The target is a bacterial PIN domain-containing protein.

Target sequence: MILVDTNIIIDFWKQPSEKYKKVFMNEDIAICGIVIAELIHGAKTEKEIKKIIEALDCFTFLNISEKDWFEIGKLLNKLKNKGLNFPFQDGVLSYLAIKNNFAIWTNDKHFDLIQKNIQKLKIYKID

Starting nanobody binder, numbered sequentially along its chain: QVQLQESGGGLVQAGGSLRLSCAASGNLSRILSTGWYRQAPGKEREFVASIFMAIPTFYADSVKGRFTISRDNAKNTVYLQMNSLKPEDTAVYYCAVQKSIGSSSRELQTYWGQGTQVTVSS

Here is the predicted structure of the unmutated complex.
Amino acid sequence: MILVDTNIIIDFWKQPSEKYKKVFMNEDIAICGIVIAELIHGAKTEKEIKKIIEALDCFTFLNISEKDWFEIGKLLNKLKNKGLNFPFQDGVLSYLAIKNNFAIWTNDKHFDLIQKNIQKLKIYKID
Amino acid sequence: QVQLQESGGGLVQAGGSLRLSCAASGNLSRILSTGWYRQAPGKEREFVASIFMAIPTFYADSVKGRFTISRDNAKNTVYLQMNSLKPEDTAVYYCAVQKSIGSSSRELQTYWGQGTQVTVSS
């Protein structure tokens, strides 16, 4: 299963490609609440919000428990102590990917650096 | 279950225009794509246009610049505006919806309308 980052969805909406369309059709796609909130926060109108909700309705939603929040905090603290300060959202995605044994689909190179420090992290590479 | 009903087909002169409508009803959750396909006699059904993940649109090369897909969310209706029609556009046009039907997002089912005939005369 692939855990999709916000930037993949934004890039697909701005510049749709057959390559990305094939991944969305053929792969099992998961999405988490951080990505949903980021997409809706970026919307300018209620009509855009409704389209975003509709677009994401077909994907598997990953919940975050109270225990998960503690573990996300620990992950980010561990990376900070190695001199690696990442956006909070990157920590949430990395934790969920590791916990569920999913690959992250992202254009953000921060995850390559996280992977070097946390080898369990899988990154989906589109050919 | 999704039910699709096409309308707006007919006979038109080359260079003319038609607007197809597809009204959708039933369980309209978890839709990945809504679009149009066409089938000419003796040919395989081919892709025409779609709205994918509610926002991006895709077109077959043969219709780019002439056809426009759009949607009225309030009516659950998808339209295909067909301009500069050519005799080779003659076909039965089908509305199609792909939706996720299981726990996995890739468990897709395609639902088809009955089709509407478009005939473009020289």

All structures and effects reported here come from computational prediction, not from measurement.

The first mutant changes isoleucine 31 to phenylalanine in CDR1, where the isoleucine only grazes target Glu54 and Cys58. Versus the starting design, it is predicted to bind worse. The ring makes little contact, and despite new hydrogen bonds elsewhere, binder Arg30 loses a hydrogen bond to target Asp57 and its packing there. The added bulk may displace this neighbor.

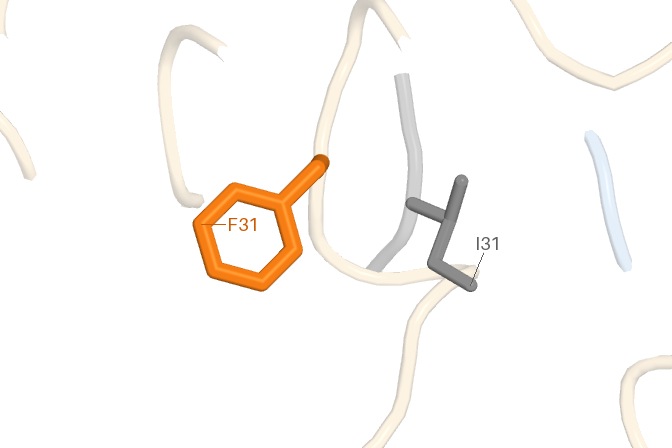
Isoleucine 31 to phenylalanine, with no target residue near enough to draw; close-ups show old side chains gray, new ones orange and target residues blue. The close-ups each come from a single predicted structure, whose polar contacts are dashed; the text goes by what most predictions agree on, which may be fewer bonds.

The next mutant combines serine 29 to histidine, arginine 30 to tyrosine and isoleucine 55 to leucine. In CDR1, Ser29 brushes target Asp57, while Arg30 hydrogen-bonds to it and packs against it and Cys58. Ile55, in CDR2, contacts target Trp13 and Lys51. The predicted verdict is reduced binding. His29 and Leu55 keep the old contacts, but Tyr30 loses Cys58 and the side-chain bond to the Asp57 backbone. CDR3 contacts also thin out, and no single substitution can be blamed.

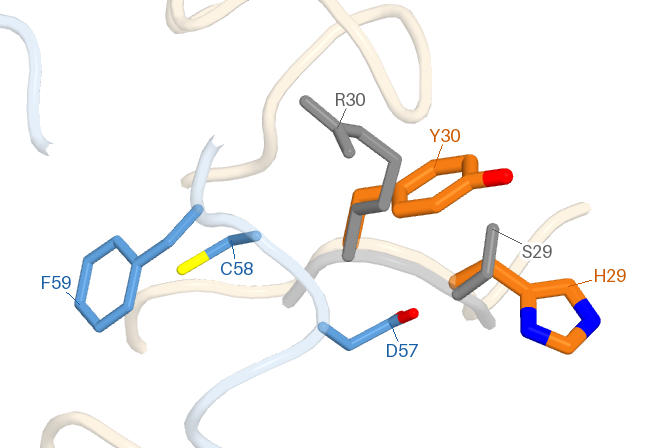
Arginine 30 to tyrosine and serine 29 to histidine, with target Asp57, Cys58 and Phe59.

Leucine 32 to phenylalanine enlarges a CDR1 residue that rests on target Met25 and Cys58. Predicted binding stays about level with the starting design. The ring retains only Cys58, and gains and losses elsewhere appear to offset each other. The leucine stays.

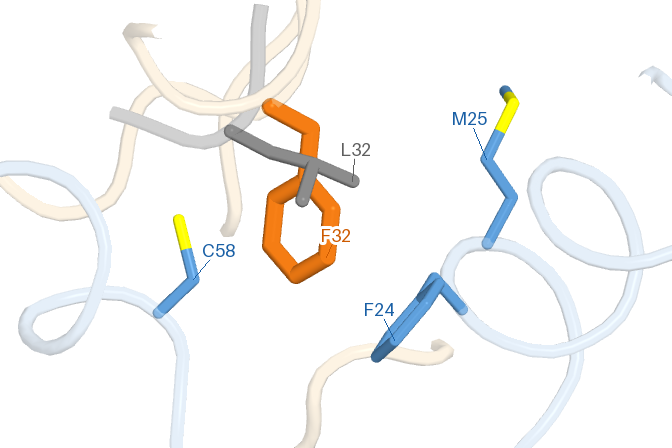
Leucine 32 to phenylalanine, with target Phe24, Met25 and Cys58.

Methionine 53 to isoleucine alters a CDR2 residue lying against target Phe12, Phe24 and Phe59. Under this substitution, predicted binding is far worse, and no reliable complex is modelled. A long, flexible methionine can probably fit among these rings where a shorter, branched side chain cannot.

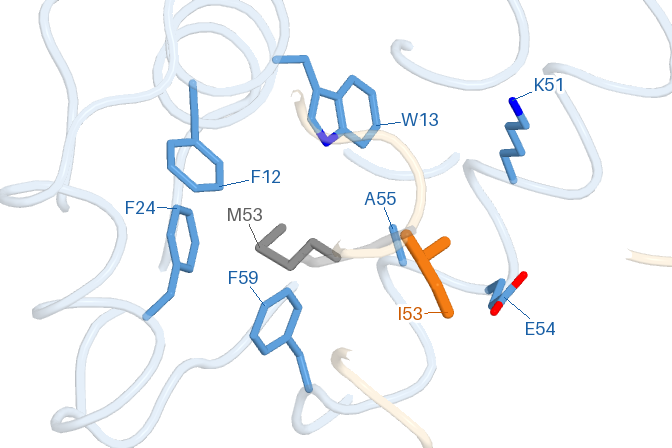
Methionine 53 to isoleucine, overlaid on the earlier pose, with target Phe12, Phe24, Phe59 and nearby residues.

Arginine 106 to lysine affects CDR3, where the arginine packs against target Asn26 and Glu27. Bearing this substitution, the binder is predicted to bind more strongly. Lysine keeps those contacts and adds target Asp28, suggesting that a slimmer positive side chain fits this acidic loop better. This mutant becomes the best design so far.

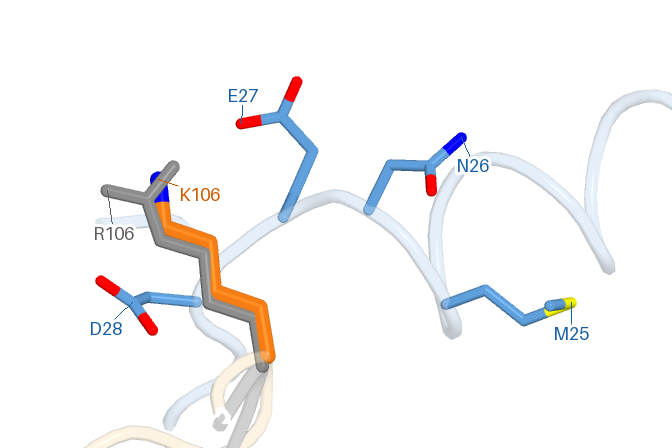
Arginine 106 to lysine, with target Met25, Asn26, Glu27 and Asp28.

Serine 103 to threonine adds a methyl group to a CDR3 residue whose backbone hydrogen-bonds to target Thr60. The substitution leaves predicted binding essentially as it was. The bond persists, as is reasonable for a main-chain contact, and the change is not adopted.

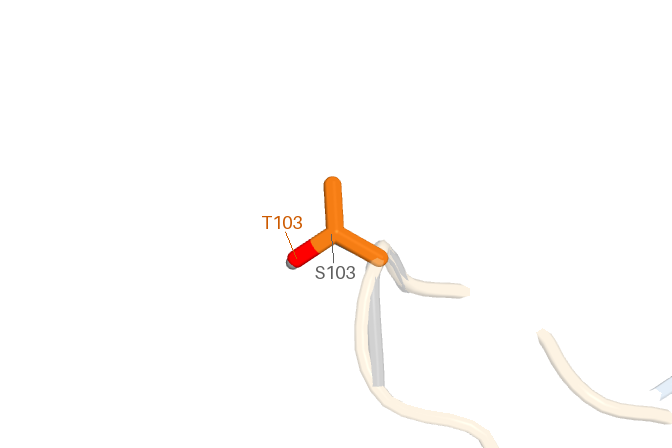
Serine 103 to threonine, with no target residue near enough to draw.

Serine 104 to arginine replaces a CDR3 residue that hydrogen-bonds to target Asp28. Versus the best design so far, the mutant is predicted to bind about equally well. Both Arg104 and binder Lys106 now form salt bridges with Asp28, perhaps only compensating for the serine's lost bond. The best design is unchanged.

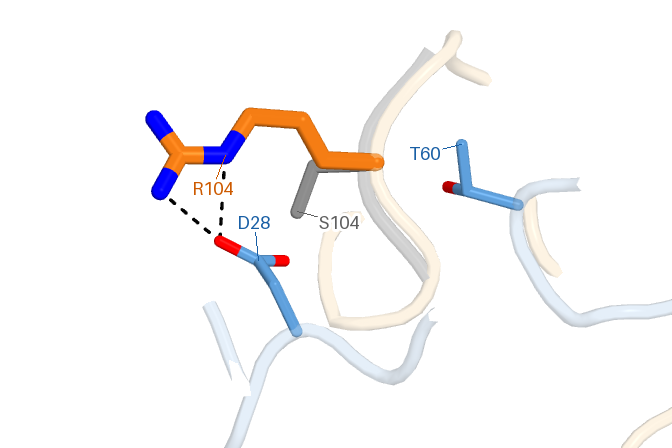
Serine 104 to arginine, with target Asp28 and Thr60.

Arginine 30 to tyrosine now appears alone, at the position that engages target Asp57 and Cys58. The predicted verdict is weaker binding. Tyrosine again loses Cys58 and the side-chain bond to the Asp57 backbone, and binder Met53 loses target Phe12. Arginine's reach and positive charge probably suit this acidic site better than a ring does.

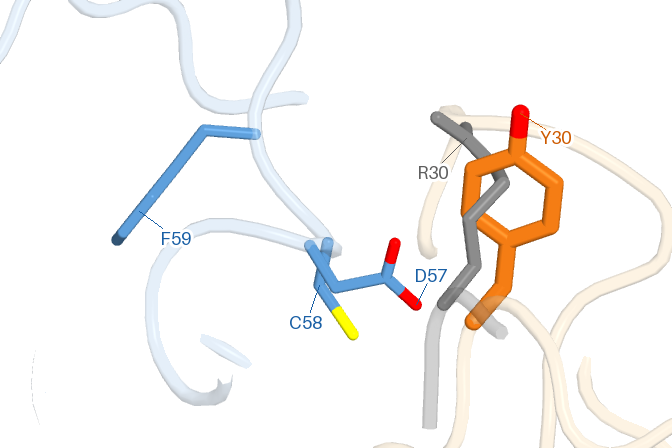
Arginine 30 to tyrosine, with target Asp57, Cys58 and Phe59.

Another mutant joins isoleucine 55 to valine, phenylalanine 58 to glycine and serine 105 to proline. Ile55 contacts target Trp13 and Lys51, and CDR2's Phe58 covers target Phe12, Pro16, Ser17, Glu18 and Lys21. CDR3's Ser105 bonds to the target backbone at Glu27 and Ile29 and packs against Phe59. Predicted binding falls relative to the best design so far. Val55 keeps only Trp13, Gly58 has no stable contact, and Pro105, unable to donate hydrogen bonds, merely skims target Asp28. Any of these losses could contribute.

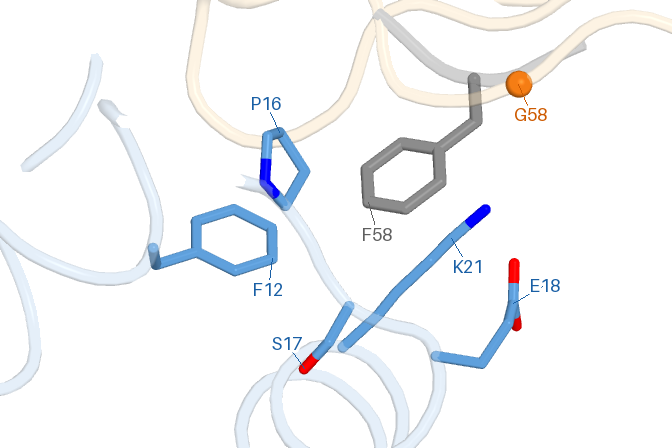
Phenylalanine 58 to glycine, with target Phe12, Pro16, Ser17, Glu18 and Lys21.

Arginine 30 to tryptophan, alanine 54 to serine and serine 105 to leucine come together. Arg30 and Ser105 make the hydrogen bonds described above, and Ala54, in CDR2, sits against target Glu54 and Ala55. Under these substitutions, predicted binding is far worse, with no dependable pose. Replacing two polar partners with bulky hydrophobic residues is a plausible cause, though the effects cannot be separated.

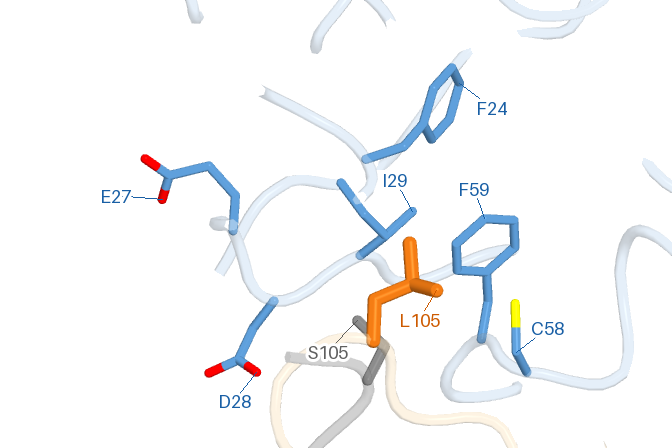
Serine 105 to leucine, overlaid on the earlier pose, with target Glu27, Asp28, Ile29, Phe59 and nearby residues.

The next mutant carries isoleucine 55 to lysine, serine 103 to threonine and serine 104 to arginine. The old residues contact target Trp13 and Lys51, Thr60, and Asp28, respectively. With these substitutions, the binder is predicted to bind more strongly. Lys55 still packs against Trp13, Thr103 only brushes Thr60, Arg104 forms a salt bridge with Asp28, and binder Ala54 gains target Lys51. Each CDR3 change was neutral alone, so the gain may come from Lys55 or from the combination. All three enter the best design so far.

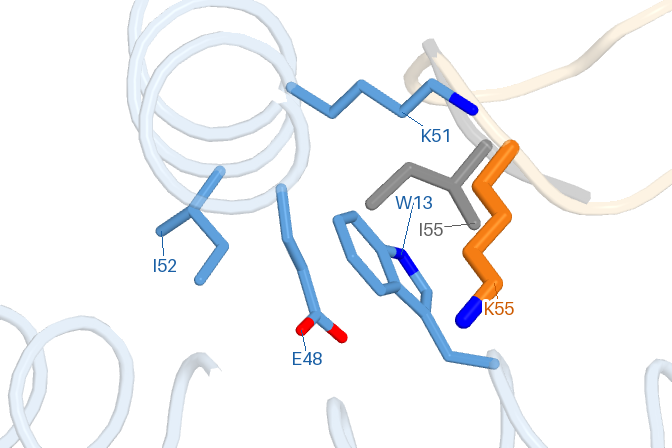
Isoleucine 55 to lysine, with target Trp13, Glu48, Lys51 and Ile52.

Phenylalanine 52 to leucine removes a CDR2 ring that lies against target Phe12, Lys21, Phe24 and Met25. Its effect is to reduce predicted binding sharply, leaving no trustworthy pose. Leucine is also hydrophobic, so the ring's size and flat shape probably matter here.

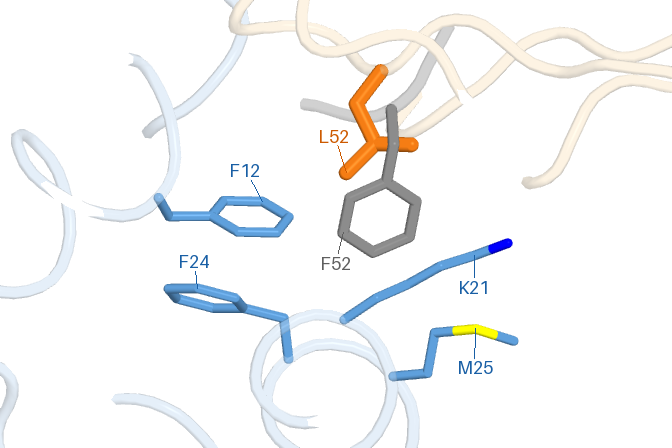
Phenylalanine 52 to leucine, overlaid on the earlier pose, with target Phe12, Lys21, Phe24 and Met25.

Proline 56 to alanine trims a CDR2 residue touching target Phe12, Trp13 and Pro16. Versus the best design so far, the mutant is predicted to bind about as well. Alanine gives up Trp13, while binder Lys55 picks up target Lys51. The proline ring seems dispensable, but it is retained.

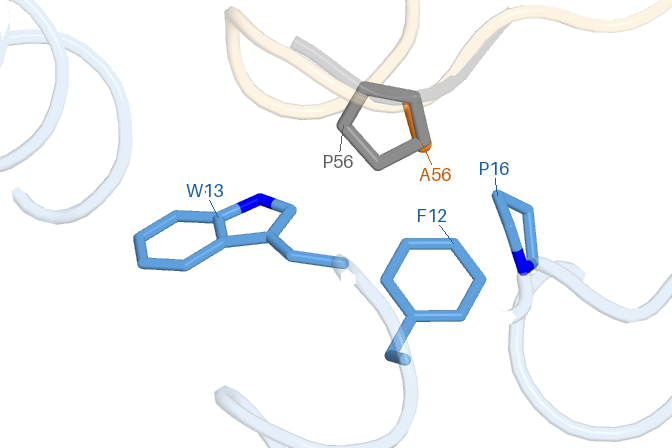
Proline 56 to alanine, with target Phe12, Trp13 and Pro16.

Leucine 32 to isoleucine, phenylalanine 52 to tyrosine and proline 56 to glutamate all alter residues on the target's hydrophobic surface, which includes Phe12, Trp13, Phe24 and Met25. The predicted verdict is greatly reduced binding, and no credible complex emerges. Burying a hydroxyl or a negative charge there could be costly, but no substitution is isolated.

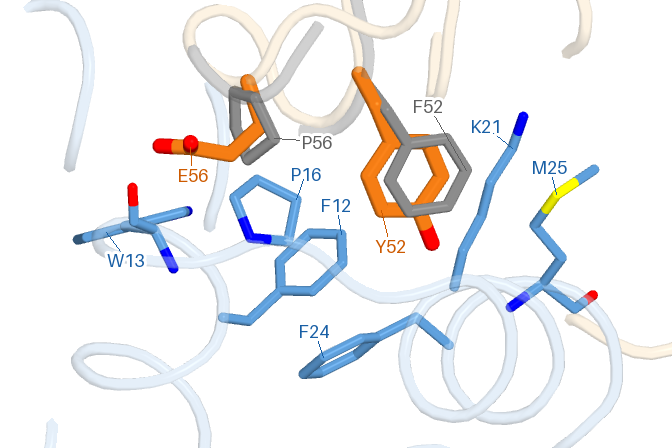
Phenylalanine 52 to tyrosine and proline 56 to glutamate, with target Phe12, Trp13, Pro16, Lys21, Phe24 and Met25.

Threonine 57 to leucine changes a CDR2 residue with no persistent target contact. Predicted binding is about flat against the best design so far. Leucine finds no partner either, which probably explains the result, and it is not kept.

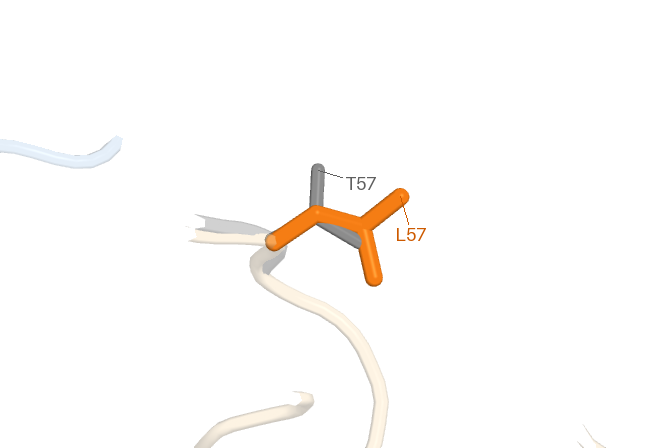
Threonine 57 to leucine, with no target residue near enough to draw.

Serine 100 to valine modifies a CDR3 residue that packs against target Cys58. Under this substitution, predicted binding is better. Valine keeps that contact and binder Leu32 gains target Phe59, although binder Arg30 and Ala54 shed some packing. A nonpolar side chain probably suits the cysteine better than a hydroxyl does. This mutant becomes the best design so far.

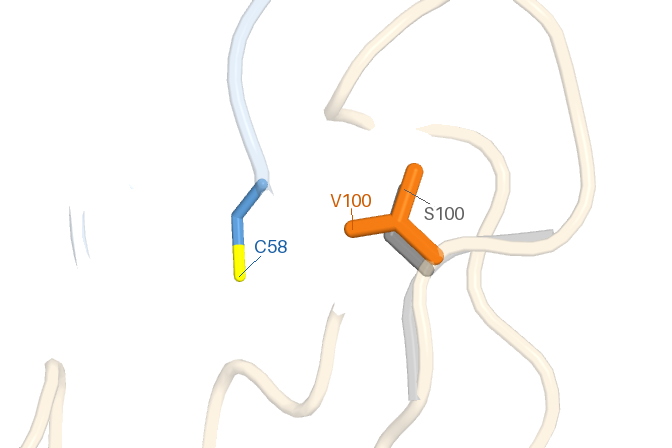
Serine 100 to valine, with target Cys58.

Phenylalanine 58 to histidine alters the ring spanning target Phe12, Pro16, Ser17, Glu18 and Lys21. Bearing this substitution, the binder is predicted to bind far less strongly. Histidine only grazes Glu18 and Lys21, and binder Leu32 loses target Phe59. The smaller, more polar ring apparently cannot cover this patch.

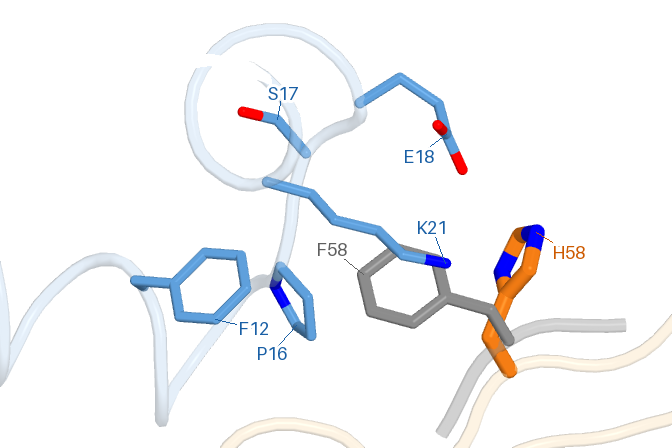
Phenylalanine 58 to histidine, with target Phe12, Pro16, Ser17, Glu18 and Lys21.

The best design overall carries isoleucine 55 to lysine, serine 100 to valine, serine 103 to threonine, serine 104 to arginine and arginine 106 to lysine. It is predicted to bind far better than the starting design, with a confidently modelled interface.

Final sequence: QVQLQESGGGLVQAGGSLRLSCAASGNLSRILSTGWYRQAPGKEREFVASIFMAKPTFYADSVKGRFTISRDNAKNTVYLQMNSLKPEDTAVYYCAVQKVIGTRSKELQTYWGQGTQVTVSS

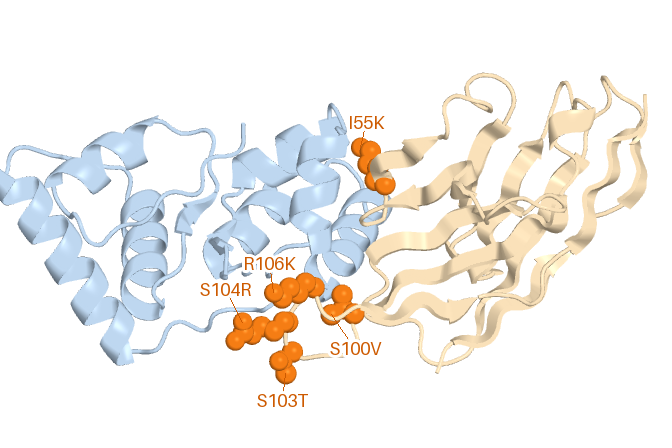
The final complex, with the target pale blue, the binder pale orange and substituted side chains as orange spheres.

The predictions favor a hydrophobic CDR2 core, with binder Phe52, Met53 and Phe58 covering the target surface around Phe12 and Phe24. Even the conservative replacements tried singly at these positions carry a large predicted cost. Beside this core, the predictions favor nonpolar Val100 against target Cys58, while binder position 32 tolerates phenylalanine, 56 alanine and 57 leucine.

Around the core, the favored design pairs positive side chains with the target's acidic residues: Arg30 at Asp57, Lys106 and Arg104 at the Glu27–Asp28 loop, and the untested framework Arg71 at Glu54. It also keeps Ser105 bonded to the target backbone and places Lys55 against target Trp13, though neither position is tested alone. The predictions argue against aromatic rings at binder positions 30 and 31 and, most strongly, against shrinking, branching or adding polarity to the core side chains.